Engineer: The target is dTTP/UTP pyrophosphatase from Alcaligenaceae: MMTPPFIYLASASPRRHELLKQIEVHHEVLRVPEADEGEDEPIFPGEAPADYVVRTAREKAQRALSYLQASTHTIEIRPILAADTCVILNGQVIDKAHSDHDVRQSLQILSGQEHEVHTHLVLITPQHTLERSSINKLRMRKLSDAEIEHYVRSGEGIGKAGGYAIQGLGAMLIERLEGSFTGVVGLPLSDTWELLKTLKAQ

The starting nanobody, numbered sequentially, is: QVQLVESGGGLVQPGGSLRLSCVASGFTVSRYRMNWFRQAPGKEREFVAGVSRGGGFTYYADSVKGRFTVSRDDAKNTVYLQMNSLKPEDTGVYYCKRSRNSERPDLWGQGTQVTVSS

Analyst: All structures and binding effects here are computed, and would need experiments to confirm them.

Engineer: What do F57V and Y59F do in the binder's CDR2?

Analyst: Predicted affinity decreases sharply. Originally, F57 lies against target L89, Q92, V93, I94 and I109, and Y59 against Q105 and I109. The variant cannot be placed reliably, so its contacts are unknown and neither mutation can be singled out.

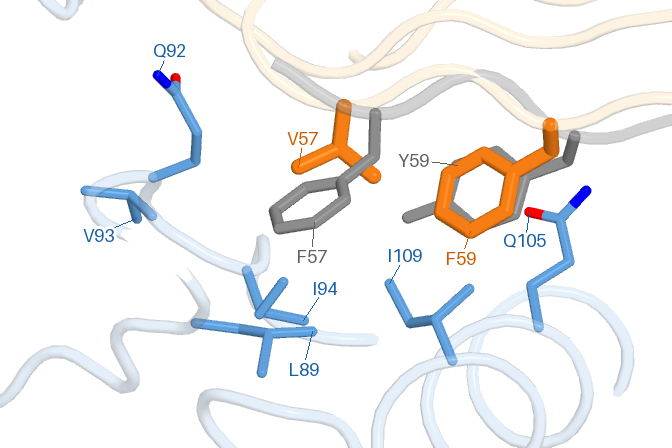
F57V and Y59F near target L89, I94, Q105 and I109, with old side chains gray, new ones orange and target residues blue. Only one of the repeated predictions is pictured each time, with dashes for its possible hydrogen bonds; a bond that most other predictions lack is treated as absent in the text.

Engineer: What about R100M in CDR3?

Analyst: It is predicted to be very damaging, leaving no dependable binding mode. R100 only grazes target H98, so contacts don't explain this. Its positive charge may matter near such an acidic site.

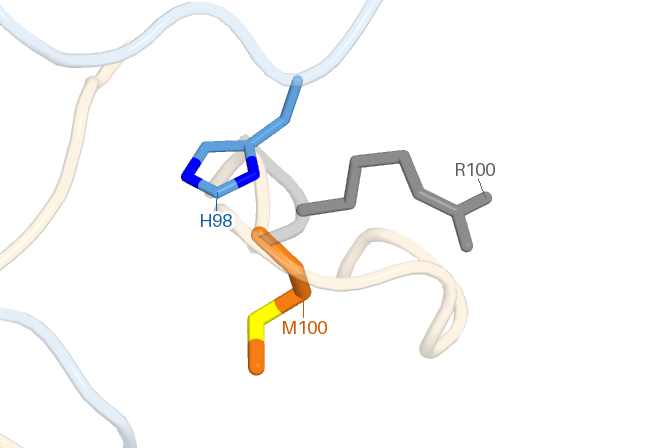
R100M near target H98, overlaid on the earlier design's pose.

Engineer: And S52W with F57V, both in CDR2?

Analyst: That variant comes out far behind the start in the prediction. It enlarges a serine that skims target D95 and shrinks the side chain covering target L89, I94 and I109. Its placement is too uncertain to reveal a cause.

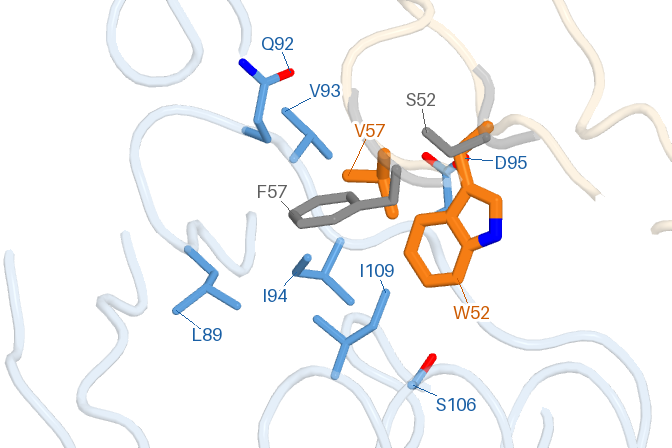
S52W and F57V near target L89, I94, D95 and I109.

Engineer: What if lysines replace two arginines, with R31K in CDR1 and R104K in CDR3?

Analyst: The pair is computed to be strongly unfavorable. R31 forms a salt bridge with target E41 and a hydrogen bond to the D40 backbone, while R104 bonds to the target's D36 backbone. No reliable complex emerges although charge is conserved, suggesting that arginine's reach or bonding geometry matters at one or both positions.

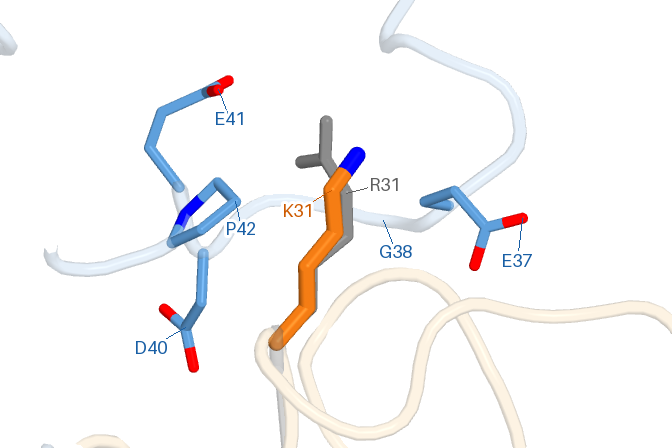
R31K near target E37, D40, E41 and P42, overlaid on the earlier design's pose.

Engineer: How does S52W fare with Y59F?

Analyst: Predicted affinity increases, making this the best design so far. W52 spreads across target I94, Q105, S106 and I109 and hydrogen-bonds to Q105, while F59 keeps the tyrosine's contacts. The added packing may outweigh the loss of R31's salt bridge to target E41 and some bonding from R33 and R53 to target D95, though the gain belongs to the pair.

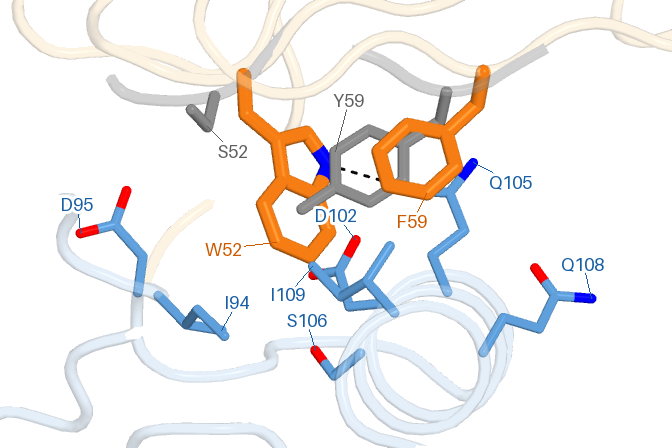
S52W and Y59F near target I94, Q105, S106 and I109.

Engineer: Building on that, what does N101K do in CDR3?

Analyst: It comes out behind in the prediction. Lysine keeps the contact with target H98 and adds a salt bridge to D40, while binder E103 loses touch with target G38. The new bridge may not repay a disturbance of the loop.

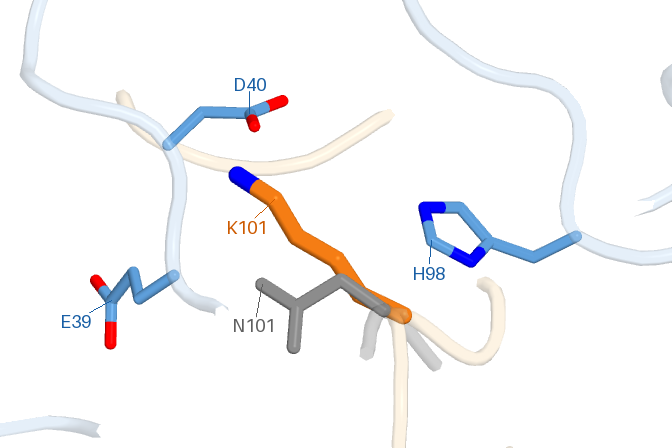
N101K near target E39, D40 and H98.

Engineer: What about R33Q in CDR1 with R53K in CDR2?

Analyst: Predicted affinity decreases steeply, with no trustworthy placement. R33 pairs with target D102; R53 pairs with target D95 and hydrogen-bonds to target Y52 and the E41 backbone. Removing one charge and shortening the other side chain plausibly unravels this network.

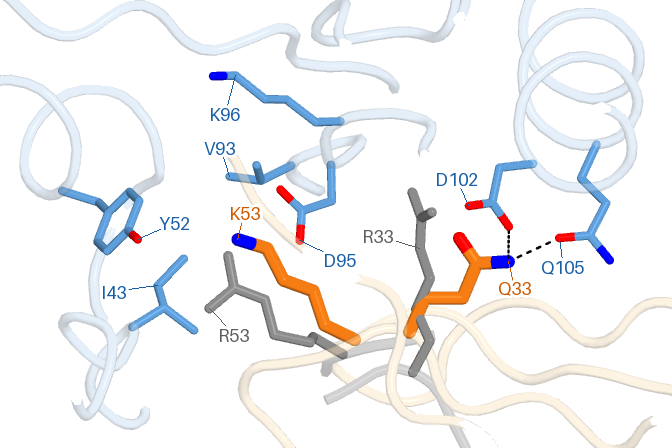
R33Q and R53K near target Y52, D95 and D102.

Engineer: And F59E?

Analyst: It is computed to be highly unfavorable, and the complex becomes uncertain. The ring rests on target Q105 and I109, and a carboxylate probably suits neither that partly nonpolar patch nor the acidic site around it.

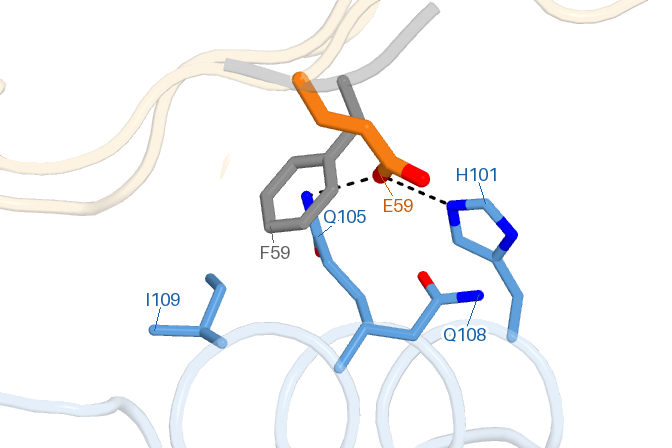
F59E near target Q105, Q108 and I109.

Engineer: What happens with W52Q?

Analyst: Predicted affinity decreases. Glutamine hydrogen-bonds to the target's D95 backbone, and binder R53 regains a backbone bond to D95, but the packing across target I94, Q105, S106 and I109 disappears. Tryptophan's broad surface seems worth more than those bonds.

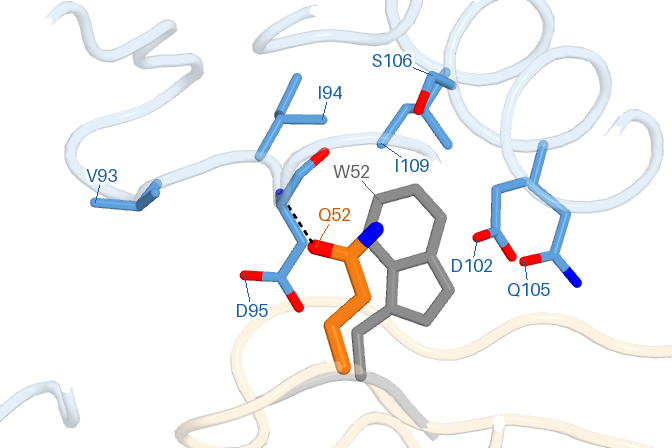
W52Q near target I94, D95, Q105 and I109.

Engineer: How about R33K together with F57V?

Analyst: This comes out ahead in the prediction and becomes the best design so far. K33 keeps the salt bridge to target D102 and shifts its hydrogen bond from the target's D95 backbone to that of K96. V57 retains only target Q92. Binder W52 trades target I109 for D95, R31 recovers its bridge to target E41, and R53 its backbone bond to D95. Since F57V also appears in two damaging pairs, its effect may depend on its neighbors.

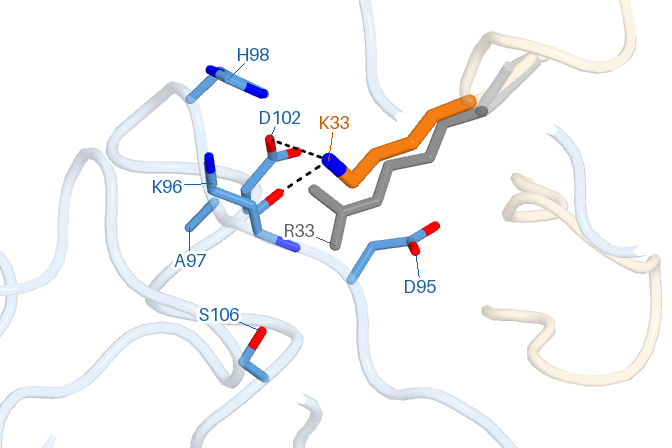
R33K near target D95, K96 and D102.

Engineer: From there, what do F27W in CDR1 and S102E in CDR3 do?

Analyst: They are computed to be unfavorable. Neither ring at 27 touches the target consistently. S102 brushes target E39 and H98, whereas glutamate rests against H98 and forms a salt bridge with K96. Those contacts don't explain the decline, though nearby target acids might repel the added charge.

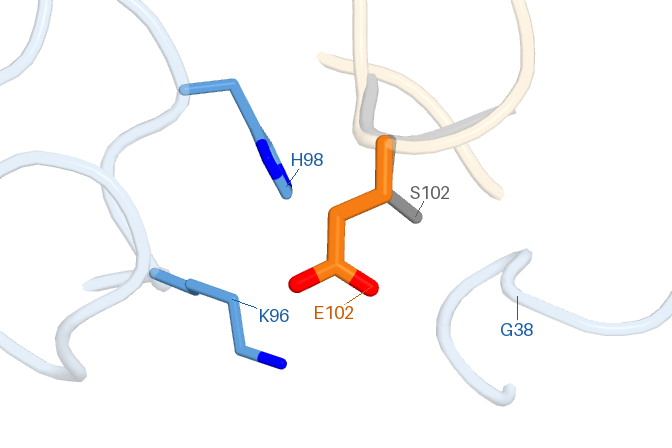
S102E near target G38, K96 and H98.

Engineer: And S30A in CDR1?

Analyst: It is predicted to be advantageous and joins the best design so far. Serine hardly meets target P42, while alanine settles against it. A methyl group probably suits proline's nonpolar ring better than a hydroxyl does.

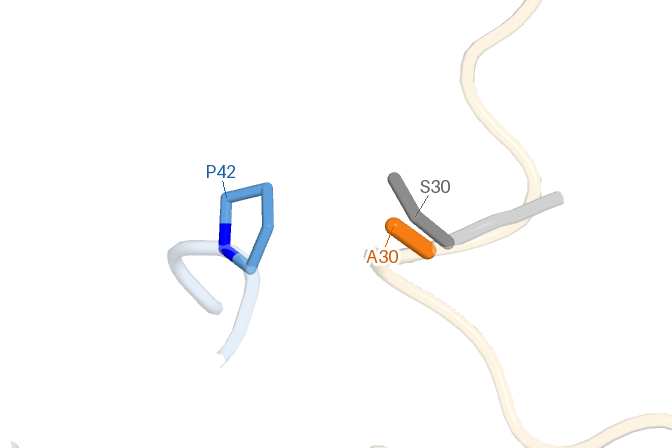
S30A beside target P42.

Engineer: What about Y32F in CDR1 with F59S?

Analyst: Predicted affinity decreases greatly, and no clear binding mode remains. Y32F removes the hydroxyl that bonds to the target's E37 backbone, and F59S removes the ring covering target Q105 and I109. Either loss could contribute.

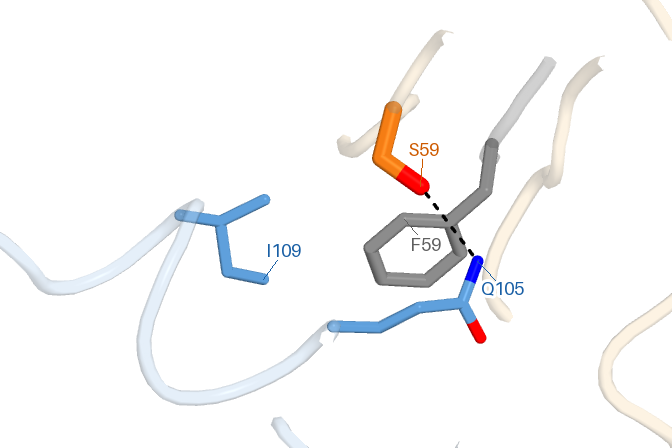
F59S near target Q105 and I109.

Engineer: How does G26H fare in CDR1?

Analyst: It comes out behind in the prediction. Glycine makes no lasting contact, and histidine only skims target E37. Binder E103 also stops crowding the like-charged target E34, so the contacts offer no clear explanation.

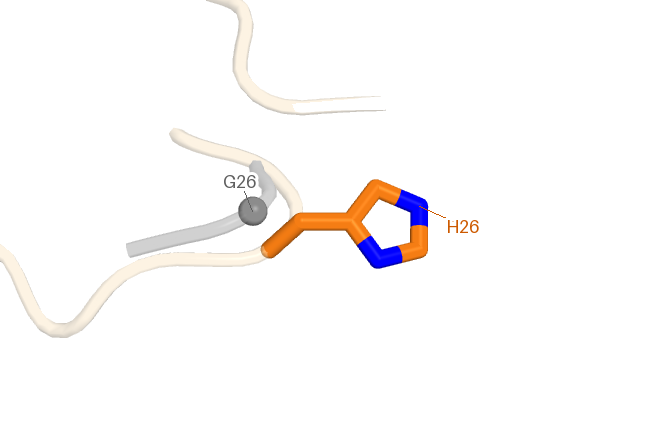
G26H, with no target residue close enough to draw.

Engineer: And F59I with R104Y?

Analyst: The pair is predicted to be severely damaging. Isoleucine still meets target Q105 and I109 and adds Q108, but Y104 loses the hydrogen bond to the target's D36 backbone. Other binder residues gain contacts on the target's Q105 and I109 helix, while A30 leaves target P42 and R31 loses its bridge to E41. Gains on the helix apparently cannot offset a looser hold on the acidic loop.

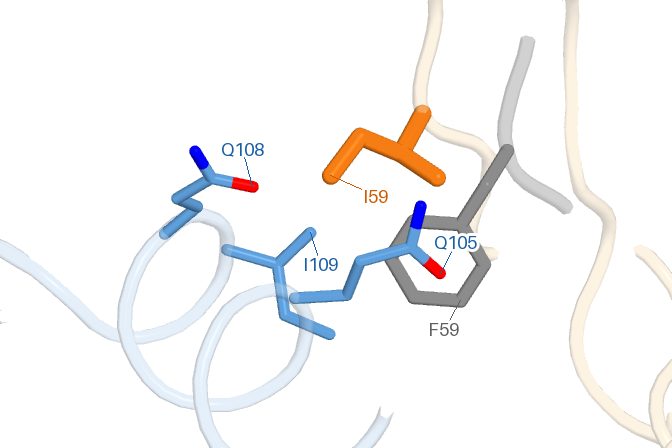
F59I near target Q105, Q108 and I109.

Engineer: What does Y32W do alone?

Analyst: It is predicted to be tolerated, with essentially no change, so Y32 stays. Tryptophan gives up the hydrogen bond to the target's E37 backbone and merely brushes that residue. The bond therefore seems dispensable, at least with a large aromatic replacement.

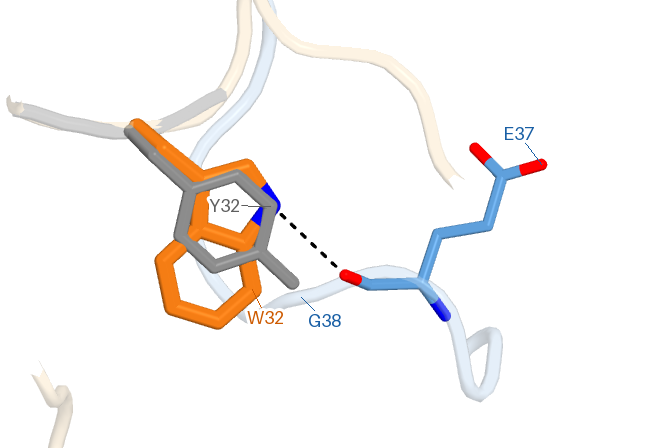
Y32W near target E37 and G38.

Engineer: What about R53N and G56S in CDR2?

Analyst: They come out far behind in the prediction, without a credible placement. G56 scarcely reaches target Q92, but R53 links target D40, E41, Y52 and D95. A short, neutral asparagine probably cannot span them, although replacing glycine could also strain the loop.

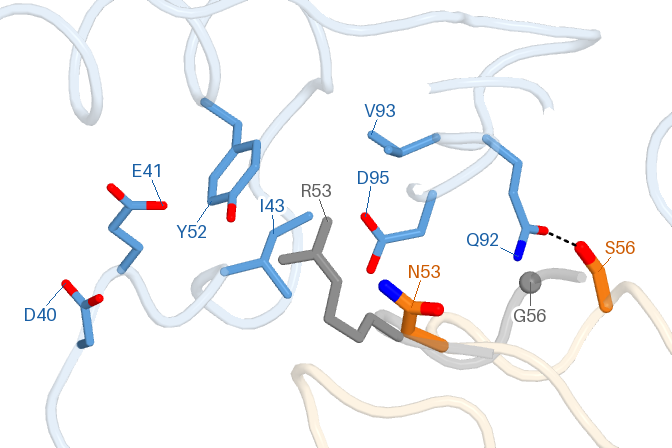
R53N and G56S near target E41, Y52, Q92 and D95.

Engineer: And R31M with F59Y?

Analyst: Predicted affinity decreases drastically, and the binding mode is unresolved. Methionine cannot reproduce R31's salt bridge to target E41 or its hydrogen bond to the D40 backbone. That seems the likelier cause, since tyrosine at 59 meets target Q105 and I109 in the starting design, but neither mutation is isolated.

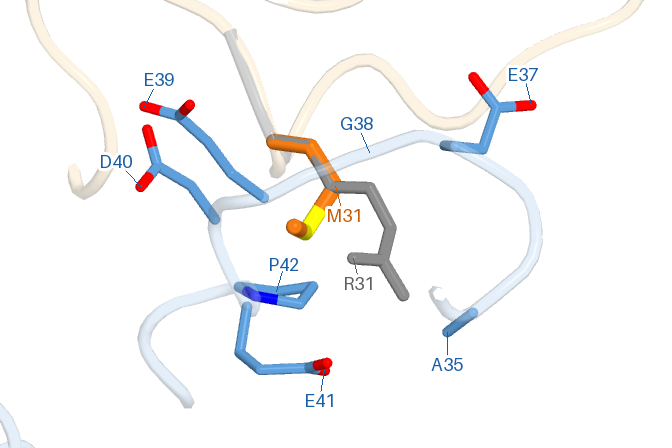
R31M near target E37, D40, E41 and P42, overlaid on the earlier design's pose.

Engineer: Which design is best overall?

Analyst: The one carrying S30A, R33K, S52W, F57V and Y59F. It comes out far ahead of the start in the prediction, with a confidently modelled interface: QVQLVESGGGLVQPGGSLRLSCVASGFTVARYKMNWFRQAPGKEREFVAGVWRGGGVTFYADSVKGRFTVSRDDAKNTVYLQMNSLKPEDTGVYYCKRSRNSERPDLWGQGTQVTVSS

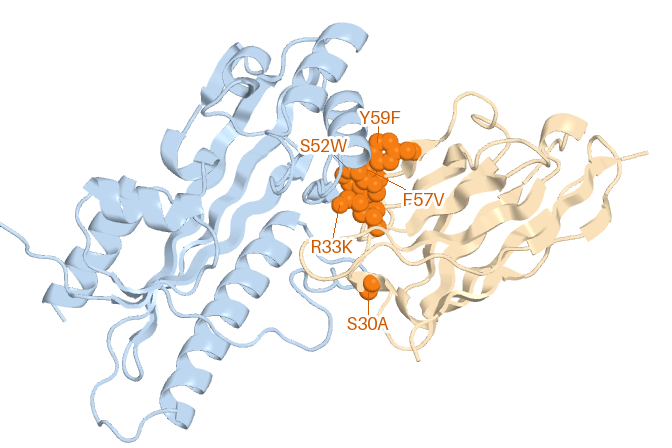
The final complex, with the target pale blue, the binder pale orange and side chains that differ from the start as orange spheres.

Engineer: What does this target want from a binder?

Analyst: The predictions favor positive, hydrogen-bonding side chains facing its acidic surface: binder R31 at target D40 and E41, R53 at E41 and D95, K33 at D102, and R104 at the D36 backbone. Evidence for these comes from paired mutations, whereas R100 matters on its own despite modest contact with target H98.

They also favor aromatic bulk at binder 52 and 59, against target I94 and the helix bearing Q105 and I109, and a small nonpolar residue at 30 against target P42. Binder position 32 accepts tyrosine or tryptophan, while valine at 57 appears in an improved design only alongside K33, W52 and F59.

They argue against replacing those arginines, putting small or flexible polar residues at 52 or 59, and swapping G26 for histidine. An extra salt bridge is no guarantee either: the variants adding one at binder 101 or 102 both have lower predicted affinity.